Interviewer: What part of the target does this binder cover?

Designer: The target is a metal-binding protein from Thermotogota, and the binder is a 92-residue minibinder. Helices 1 and 4 of the binder cover a loop-rich surface with exposed tyrosines and prolines, positive charges, and backbone open to hydrogen bonding. Everything here, structures and rankings alike, comes from computation; no affinity has been measured.

Interviewer: These are the starting sequences.

Target: MLFLFFGKKKKNLDRDPFYREKGALVVYIKCDRCGEVFRSHLRRGYDFIVDYDNPGVPYKIDKLYVGSKCPNRIHLVATFTSSYKPVSVSIEGGSFITKEEYEDAQKQ
Starting binder: QKERILHGLGILADNIEGRFDYPGPDPLLEQILAEAEAFIAKGLGLNERDAFRFAARARAAIEAEPEPRDEDARRFRKNILDAIDYILSLSQ

Backbone model:
Amino acid sequence: MLFLFFGKKKKNLDRDPFYREKGALVVYIKCDRCGEVFRSHLRRGYDFIVDYDNPGVPYKIDKLYVGSKCPNRIHLVATFTSSYKPVSVSIEGGSFITKEEYEDAQKQ
Amino acid sequence: QKERILHGLGILADNIEGRFDYPGPDPLLEQILAEAEAFIAKGLGLNERDAFRFAARARAAIEAEPEPRDEDARRFRKNILDAIDYILSLSQ
Repeated sequence: MLFLFFGKKKKNLDRDPFYREKGALVVYIKCDRCGEVFRSHLRRGYDFIVDYDNPGVPYKIDKLYVGSKCPNRIHLVATFTSSYKPVSVSIEGGSFITKEEYEDAQKQ
Repeated sequence: QKERILHGLGILADNIEGRFDYPGPDPLLEQILAEAEAFIAKGLGLNERDAFRFAARARAAIEAEPEPRDEDARRFRKNILDAIDYILSLSQ
């Protein structure tokens, strides 16, 4: 199933791409089109949307990333338990990378 | 229902704890957190009327503060008021 078109591709992951920092989650992203890298800092109390009707999965993010030189938009949607364990993770237009890959790209 | 009250209290506490990481503690928020944690510790043994009175007092205390100009502070204030209003909505 190799795609014949190279439009945005929604990806659902079964691995946790989030790094844990004090009071926050951090995710590292690369644009699928131009390779520009992003570091996204998601703070408790500020950056999470609350679903009061779903106590098992109360937290959500819905983020767009737009780079400096590419019209591509990266759309990250994720939901979380009350302990910030991801339940669903979906990214479109970009891919998760490691902290090390992000740091290596920044050295340029 | 006490489970829903506990849900709202948990979200309120979580948001305040996040605030203590960025930019740091605040005496009013420390008092609100301590009271919320006391209800959470009681669990299903909590007194609903006391929880609603707490939520009302917390709301009034936050509203007495000047509305911040900083966007992050406004977002945080909105988030905790939303949690408090959720709790108050359960009183009918």

Designer: In the starting model, binder His7, Ile11, Ala83 and Tyr86 lie against target Tyr52. Asp14, Glu17 and Asp21 form salt bridges with target Arg44. Asp72, Arg75, Phe76 and Asn79 gather around target Arg43, Gly45 and Tyr46.

Interviewer: The first mutant has glutamate in place of Asp14 on helix 1 and isoleucine in place of Ala83 on helix 4. How does it fare?

Designer: It ranks lower, so the starting design remains the parent. Asp14 pairs with target Arg44, hydrogen-bonds to Tyr59 and packs against Tyr84; Glu14 keeps only the salt bridge. Ile83 still packs on Tyr52, but the backbone hydrogen bond there is gone. Extra length and bulk probably disturb a close fit, though the pair doesn't show which mutation matters more.

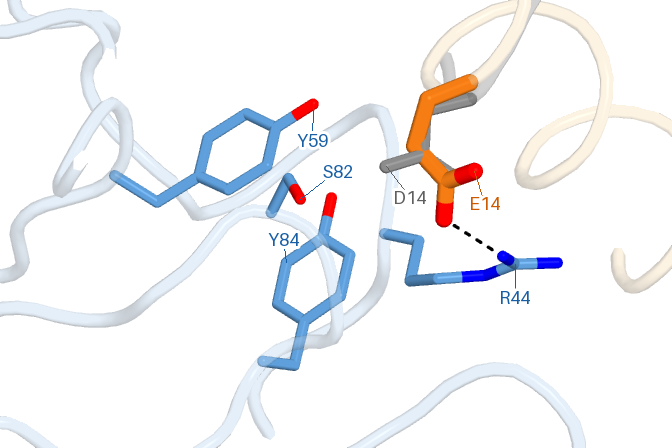
Asp14 to glutamate, with target Arg44, Ser82, Tyr59 and Tyr84; the old side chain is gray, the new one orange and the target blue. Here and below, any dashes link polar atoms that lie close in one sampled model; the text follows the consensus of the predictions, so the two can differ.

Interviewer: Next, valine in place of Ile11 and leucine in place of Tyr22, both on helix 1?

Designer: Predicted affinity is much lower, and the parent stays. Val11 still packs on target Val50 and Tyr52. Tyr22 hydrogen-bonds to His41 and to the backbone of Lys22, and packs on His41 and Arg43; Leu22 only grazes Tyr46. Leucine cannot replace those polar contacts, which may explain much of the drop.

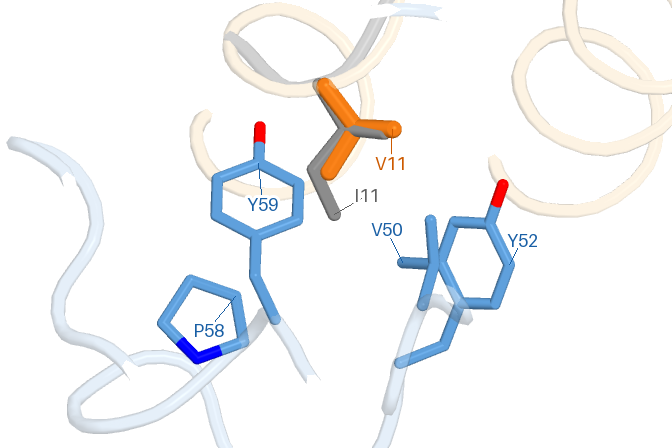
Ile11 to valine, beside target Val50, Tyr52, Pro58 and Tyr59.

Interviewer: What about methionine in place of His7 on helix 1, with serine in place of Asp82 on helix 4?

Designer: Predicted binding is essentially unchanged, so the parent is kept. His7 hydrogen-bonds to the backbone of target Tyr52 and packs on Tyr52 and Pro55. Met7 loses the hydrogen bond but keeps the packing, which may be the more useful part. Residue 82 has only slight contact with Tyr52 either way.

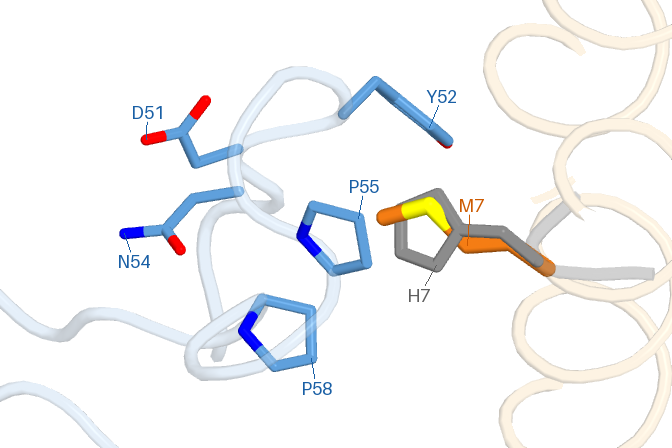
His7 to methionine, near target Asp51, Tyr52, Asn54, Pro55 and Pro58.

Interviewer: Then histidine in place of Asn15 and leucine in place of Pro23, both on helix 1?

Designer: This mutant is predicted to improve binding and becomes the parent, carrying His15 and Leu23 forward. The direct contacts don't explain why: His15 packs on target Gly45 just as Asn15 does, and Leu23 has no lasting contact. Nearby, Tyr22 gains a hydrogen bond to Arg43 and Arg75 gains one to the backbone of Tyr46, while Asp72 exchanges its salt bridge with Arg43 for a hydrogen bond to Tyr46.

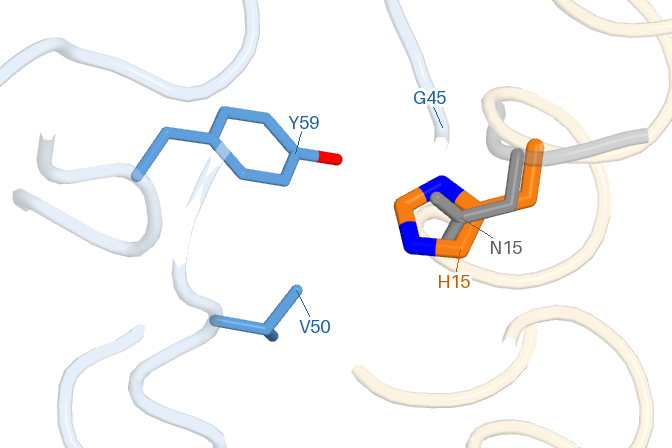
Asn15 to histidine, with target Gly45, Val50 and Tyr59.

Interviewer: On that parent, asparagine in place of His7 and glutamate in place of Asp14?

Designer: It ranks lower, and the parent holds. Asn7 keeps the hydrogen bond to the backbone of target Tyr52 but packs only on Pro55. Glu14 keeps its salt bridge with Arg44 and its packing on Tyr84, yet loses hydrogen bonds to Tyr59 and Tyr84. As in the first mutant, the longer acid seems to serve the charge but not the tyrosines.

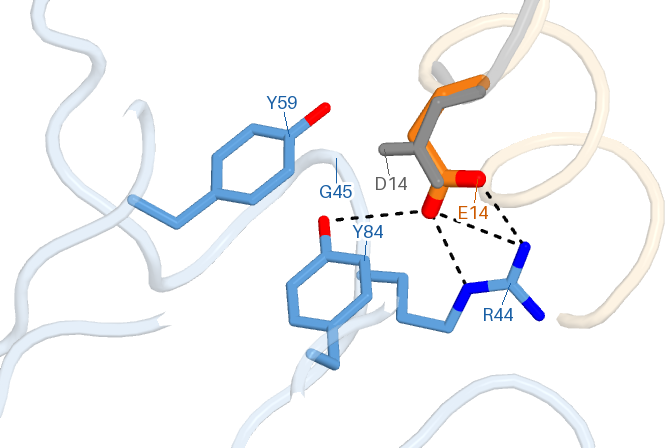
Asp14 to glutamate on the second parent, with target Arg44, Gly45, Tyr59 and Tyr84.

Interviewer: Phenylalanine in place of His15, with isoleucine in place of Phe76 on helix 4?

Designer: Predicted binding is reduced; the parent stays. Phe15 adds packing on target Val50 and Tyr59 to that on Gly45. Ile76 still packs on Tyr46 but no longer on Gly45. Losing the flat aromatic ring at 76 may cost more than the new contacts return, but the two effects aren't separated.

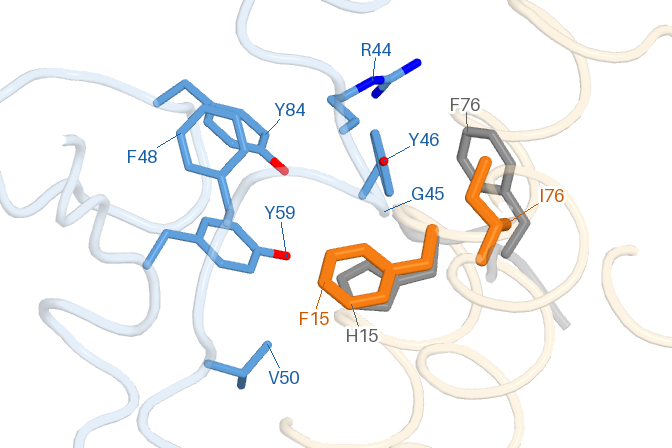
His15 to phenylalanine and Phe76 to isoleucine, among target Arg44, Gly45, Tyr46, Phe48, Val50, Tyr59 and Tyr84.

Interviewer: Two helix 4 mutations now: glutamate in place of Asn79 and glutamine in place of Ala83?

Designer: This is predicted to impair binding badly, and the parent is retained. The model no longer settles on a trustworthy arrangement, so there are no new contacts to interpret. In the parent, the Asn79 side chain hydrogen-bonds to the backbone of target Gly45, and Ala83 uses its own backbone to bond Tyr52. A larger, charged group at 79 and a longer one at 83 may not fit there.

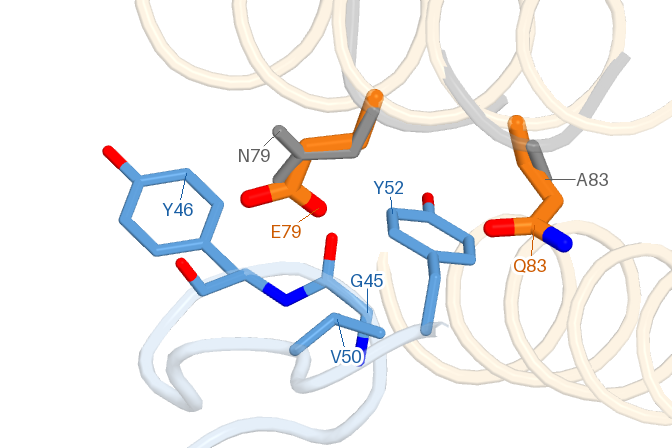
Asn79 to glutamate and Ala83 to glutamine, laid onto the parent's pose near target Gly45, Tyr46, Val50 and Tyr52.

Interviewer: Phenylalanine in place of Ile11 and lysine in place of Tyr86, which is on helix 4?

Designer: Predicted affinity is far lower, so nothing carries over. Phe11 adds packing on target Pro58 and Tyr59, and Lys86 adds a salt bridge with Asp53 while still packing on Tyr52. But His7 loses its hydrogen bond and packing at Tyr52, and Ala83 loses its backbone hydrogen bond there. The bulkier ring at 11 may push its neighbors aside.

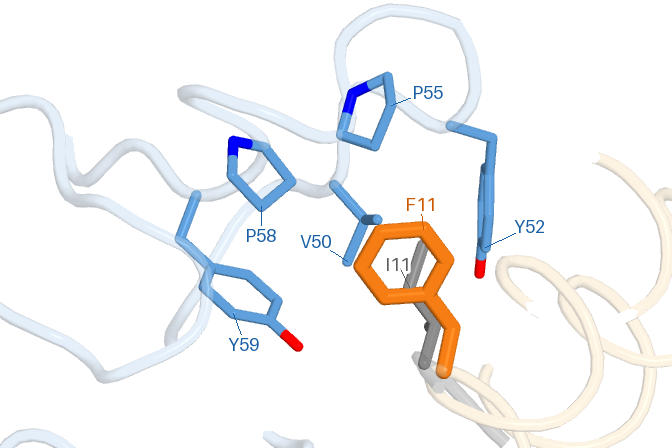
Ile11 to phenylalanine, facing target Val50, Tyr52, Pro55, Pro58 and Tyr59.

Interviewer: Alanine in place of Arg75 and leucine in place of Phe76, side by side on helix 4?

Designer: It ranks lower, and the parent remains. Ala75 still packs on target Tyr46 but cannot make the side-chain hydrogen bond to that residue's backbone. Leu76 keeps Tyr46 and loses Gly45, the same loss seen with isoleucine. Both mutations remove contact, so either could contribute.

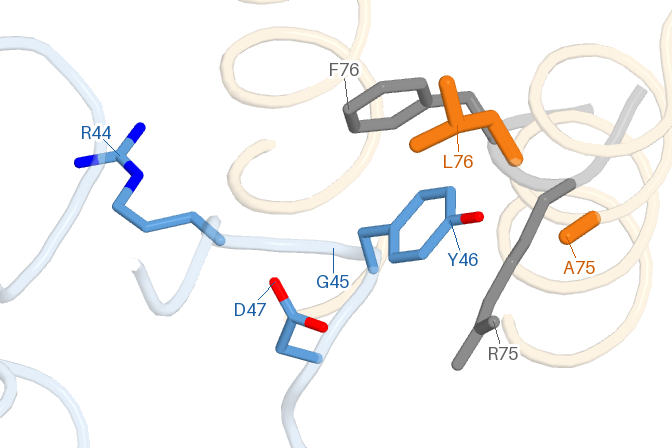
Arg75 to alanine and Phe76 to leucine, with target Arg44, Gly45, Tyr46 and Asp47.

Interviewer: Valine in place of Asp72 and glutamate in place of Tyr86, again on helix 4?

Designer: Predicted binding is greatly reduced, and the parent stands. Again the model gives no reliable pose. Asp72 hydrogen-bonds to target Tyr46 and packs on it, while Tyr86 packs on Tyr52. Valine cannot form that hydrogen bond, and glutamate replaces an aromatic ring with a charge; both are plausible causes.

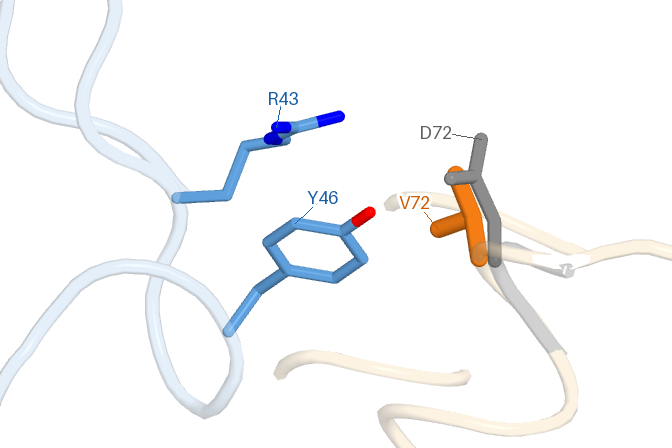
Asp72 to valine, laid onto the parent's pose beside target Arg43 and Tyr46.

Interviewer: Back on helix 1, glutamate in place of Gly18 and tryptophan in place of Tyr22?

Designer: It ranks far lower, also without a dependable pose, and the parent is unchanged. Gly18 lightly meets target Arg44; Tyr22 packs on Arg43 and hydrogen-bonds to it. Both replacements are larger, so crowding is a reasonable suspicion, but no more than that.

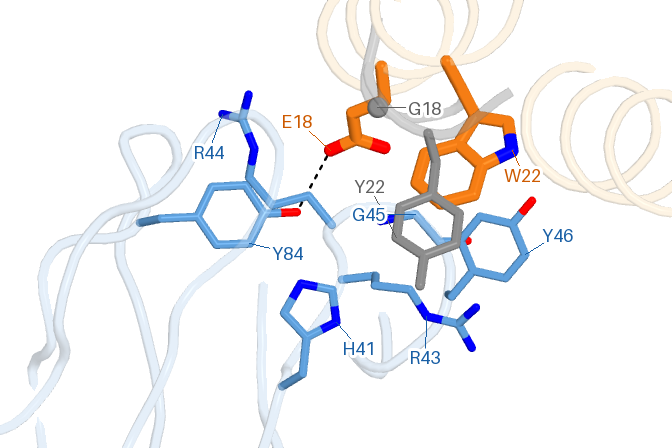
Gly18 to glutamate and Tyr22 to tryptophan, near target His41, Arg43, Arg44, Gly45, Tyr46 and Tyr84.

Interviewer: Phenylalanine in place of His7 and threonine in place of Tyr22?

Designer: Predicted affinity is higher, and this mutant becomes the parent, with Phe7 and Thr22 joining His15 and Leu23. Phe7 gives up the hydrogen bond to the backbone of target Tyr52 but packs on Tyr52, Pro55 and Pro58. Thr22 makes only light contact with Gly23, Arg43 and Tyr46. The likely gain is the greasy ring on the tyrosine-proline patch, though the pair leaves Thr22's share unknown.

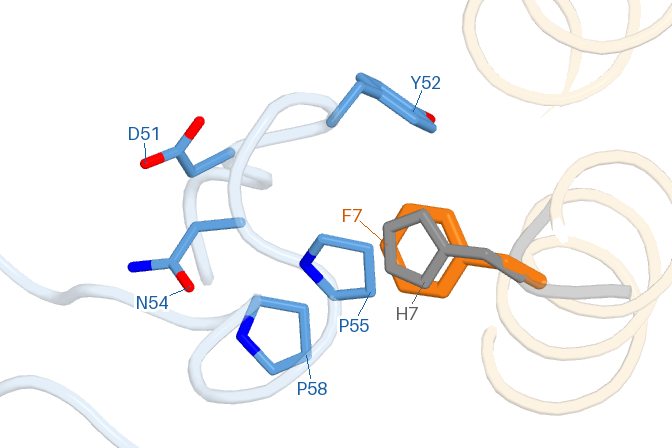
His7 to phenylalanine, with target Asp51, Tyr52, Asn54, Pro55 and Pro58.

Interviewer: On this parent, glutamine in place of Gly18 and glutamate in place of Arg19, also on helix 1?

Designer: This is predicted to impair binding severely; the parent stays. Gln18 packs on target Arg44 and Gly45, but Asp14 and Glu17 both lose their salt bridges with Arg44. Glu19 loses Arg19's packing on Tyr46. The new side chain at 18 may interfere with the acids around Arg44.

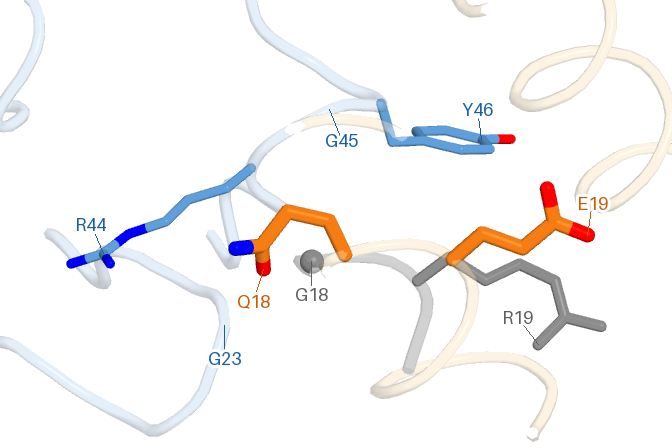
Gly18 to glutamine and Arg19 to glutamate, around target Gly23, Arg44, Gly45 and Tyr46.

Interviewer: Phenylalanine in place of Arg19 and leucine in place of Arg75?

Designer: Predicted binding is about the same, so the parent is kept. Phe19 has no lasting contact. Leu75 still packs on target Tyr46 but loses the salt bridge with Asp47. It also removes a positive charge sitting close to Arg43, which may balance that loss.

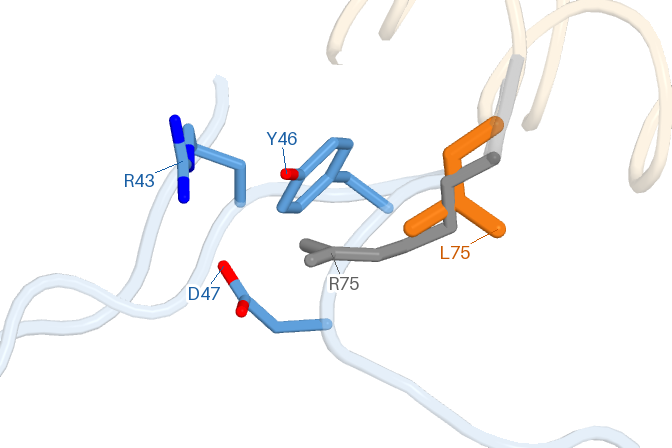
Arg75 to leucine, beside target Arg43, Tyr46 and Asp47.

Interviewer: Leucine in place of both Asp72 and Asn79?

Designer: It ranks far lower, leaving the parent in place. Leu72 packs on target Tyr46 but loses the salt bridge with Arg43. Leu79 loses the hydrogen bond to the backbone of Gly45, where His15 and Phe76 also stop packing. Leucine can supply neither polar contact, a likely reason for the fall.

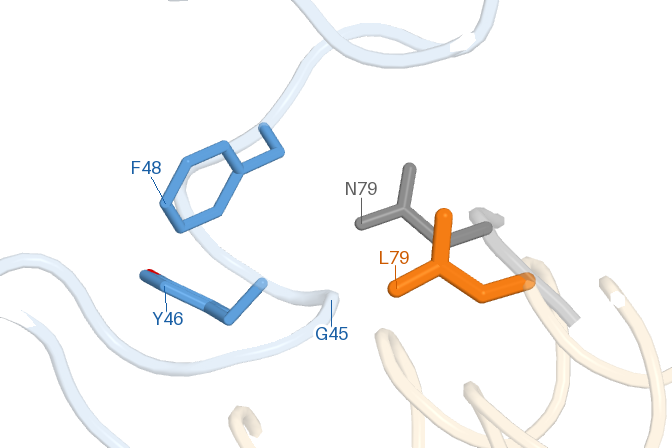
Asn79 to leucine, with target Gly45, Tyr46 and Phe48.

Interviewer: Methionine in place of Arg19 and tyrosine in place of Asn79?

Designer: Predicted affinity drops sharply, and the parent remains. Tyr79 packs on target Tyr46 but loses the hydrogen bond to the backbone of Gly45. Met19 makes no stable contact, and Asp21 loses its salt bridge with Arg44. Phe19 also lost contact without a predicted penalty, so suspicion leans toward 79, without proof.

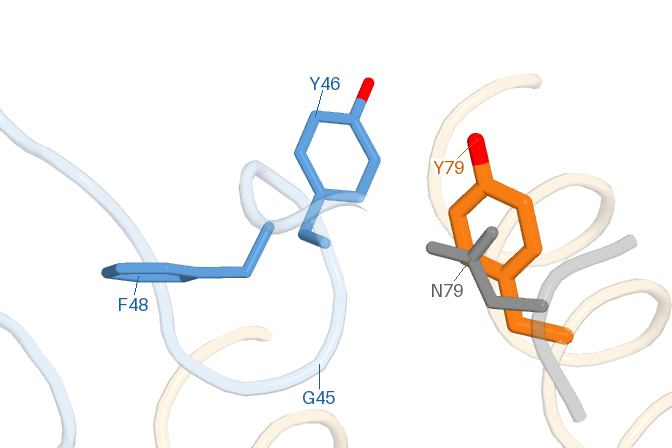
Asn79 to tyrosine, near target Gly45, Tyr46 and Phe48.

Interviewer: Finally, tryptophan in place of both Asp14 and Phe76?

Designer: Predicted binding is much reduced, so the parent stands. Trp14 packs widely, on target Arg44, Phe48, Val50, Tyr59 and Tyr84, but gives up the salt bridge with Arg44. Trp76 adds packing on Arg44. Meanwhile His15 loses Gly45, and Asp21 loses Lys22 and Gly23. More contact at these two sites doesn't offset the lost charge and disturbed neighbors, it seems.

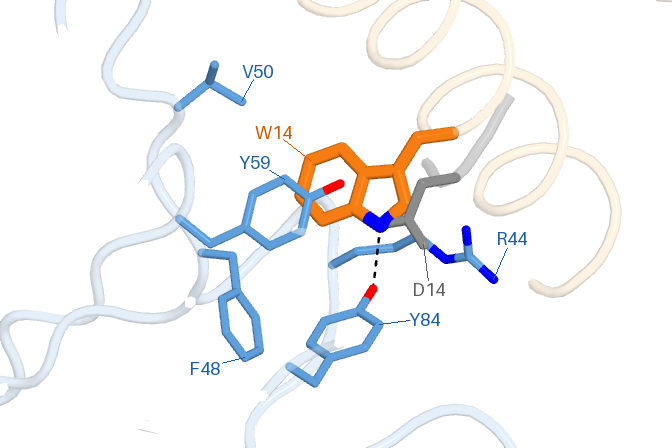
Asp14 to tryptophan, with target Arg44, Phe48, Val50, Tyr59 and Tyr84.

Interviewer: Which design ends up best?

Designer: The one with Phe7, His15, Thr22 and Leu23, which ranks far higher than the starting design and has a confidently predicted interface.

Best design: QKERILFGLGILADHIEGRFDTLGPDPLLEQILAEAEAFIAKGLGLNERDAFRFAARARAAIEAEPEPRDEDARRFRKNILDAIDYILSLSQ

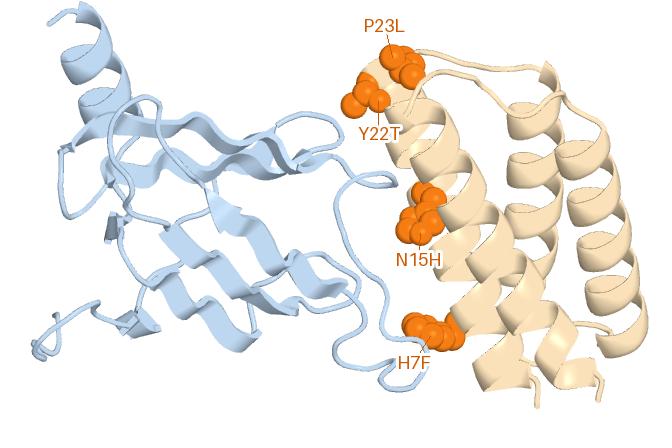
The whole final complex, target pale blue and binder pale orange, with the side chains that differ from the start as orange spheres.

Interviewer: So what does this target want from a binder?

Designer: The predictions favor a greasy aromatic at 7, over target Tyr52, Pro55 and Pro58. They favor aspartate at 14, short enough to pair with Arg44 and reach Tyr59 and Tyr84; glutamate ranks lower in both pairs that contain it, and tryptophan much lower. On helix 4, they favor an acid at 72 near Arg43 and Tyr46, phenylalanine at 76 against Gly45 and Tyr46, and asparagine at 79 for the backbone of Gly45. Small Ala83 and aromatic Tyr86 suit Tyr52, and Gly18 is best left small.

Some positions look more tolerant. Leucine at 75 and phenylalanine at 19 together cost nothing, and threonine at 22 sits in an improved pair, although leucine and tryptophan there appear in poor ones. What to avoid is added bulk near Arg44 and Gly45, and greasy side chains where the target offers charge or open backbone. Since every mutant changes two residues, these single-position lessons remain inferences.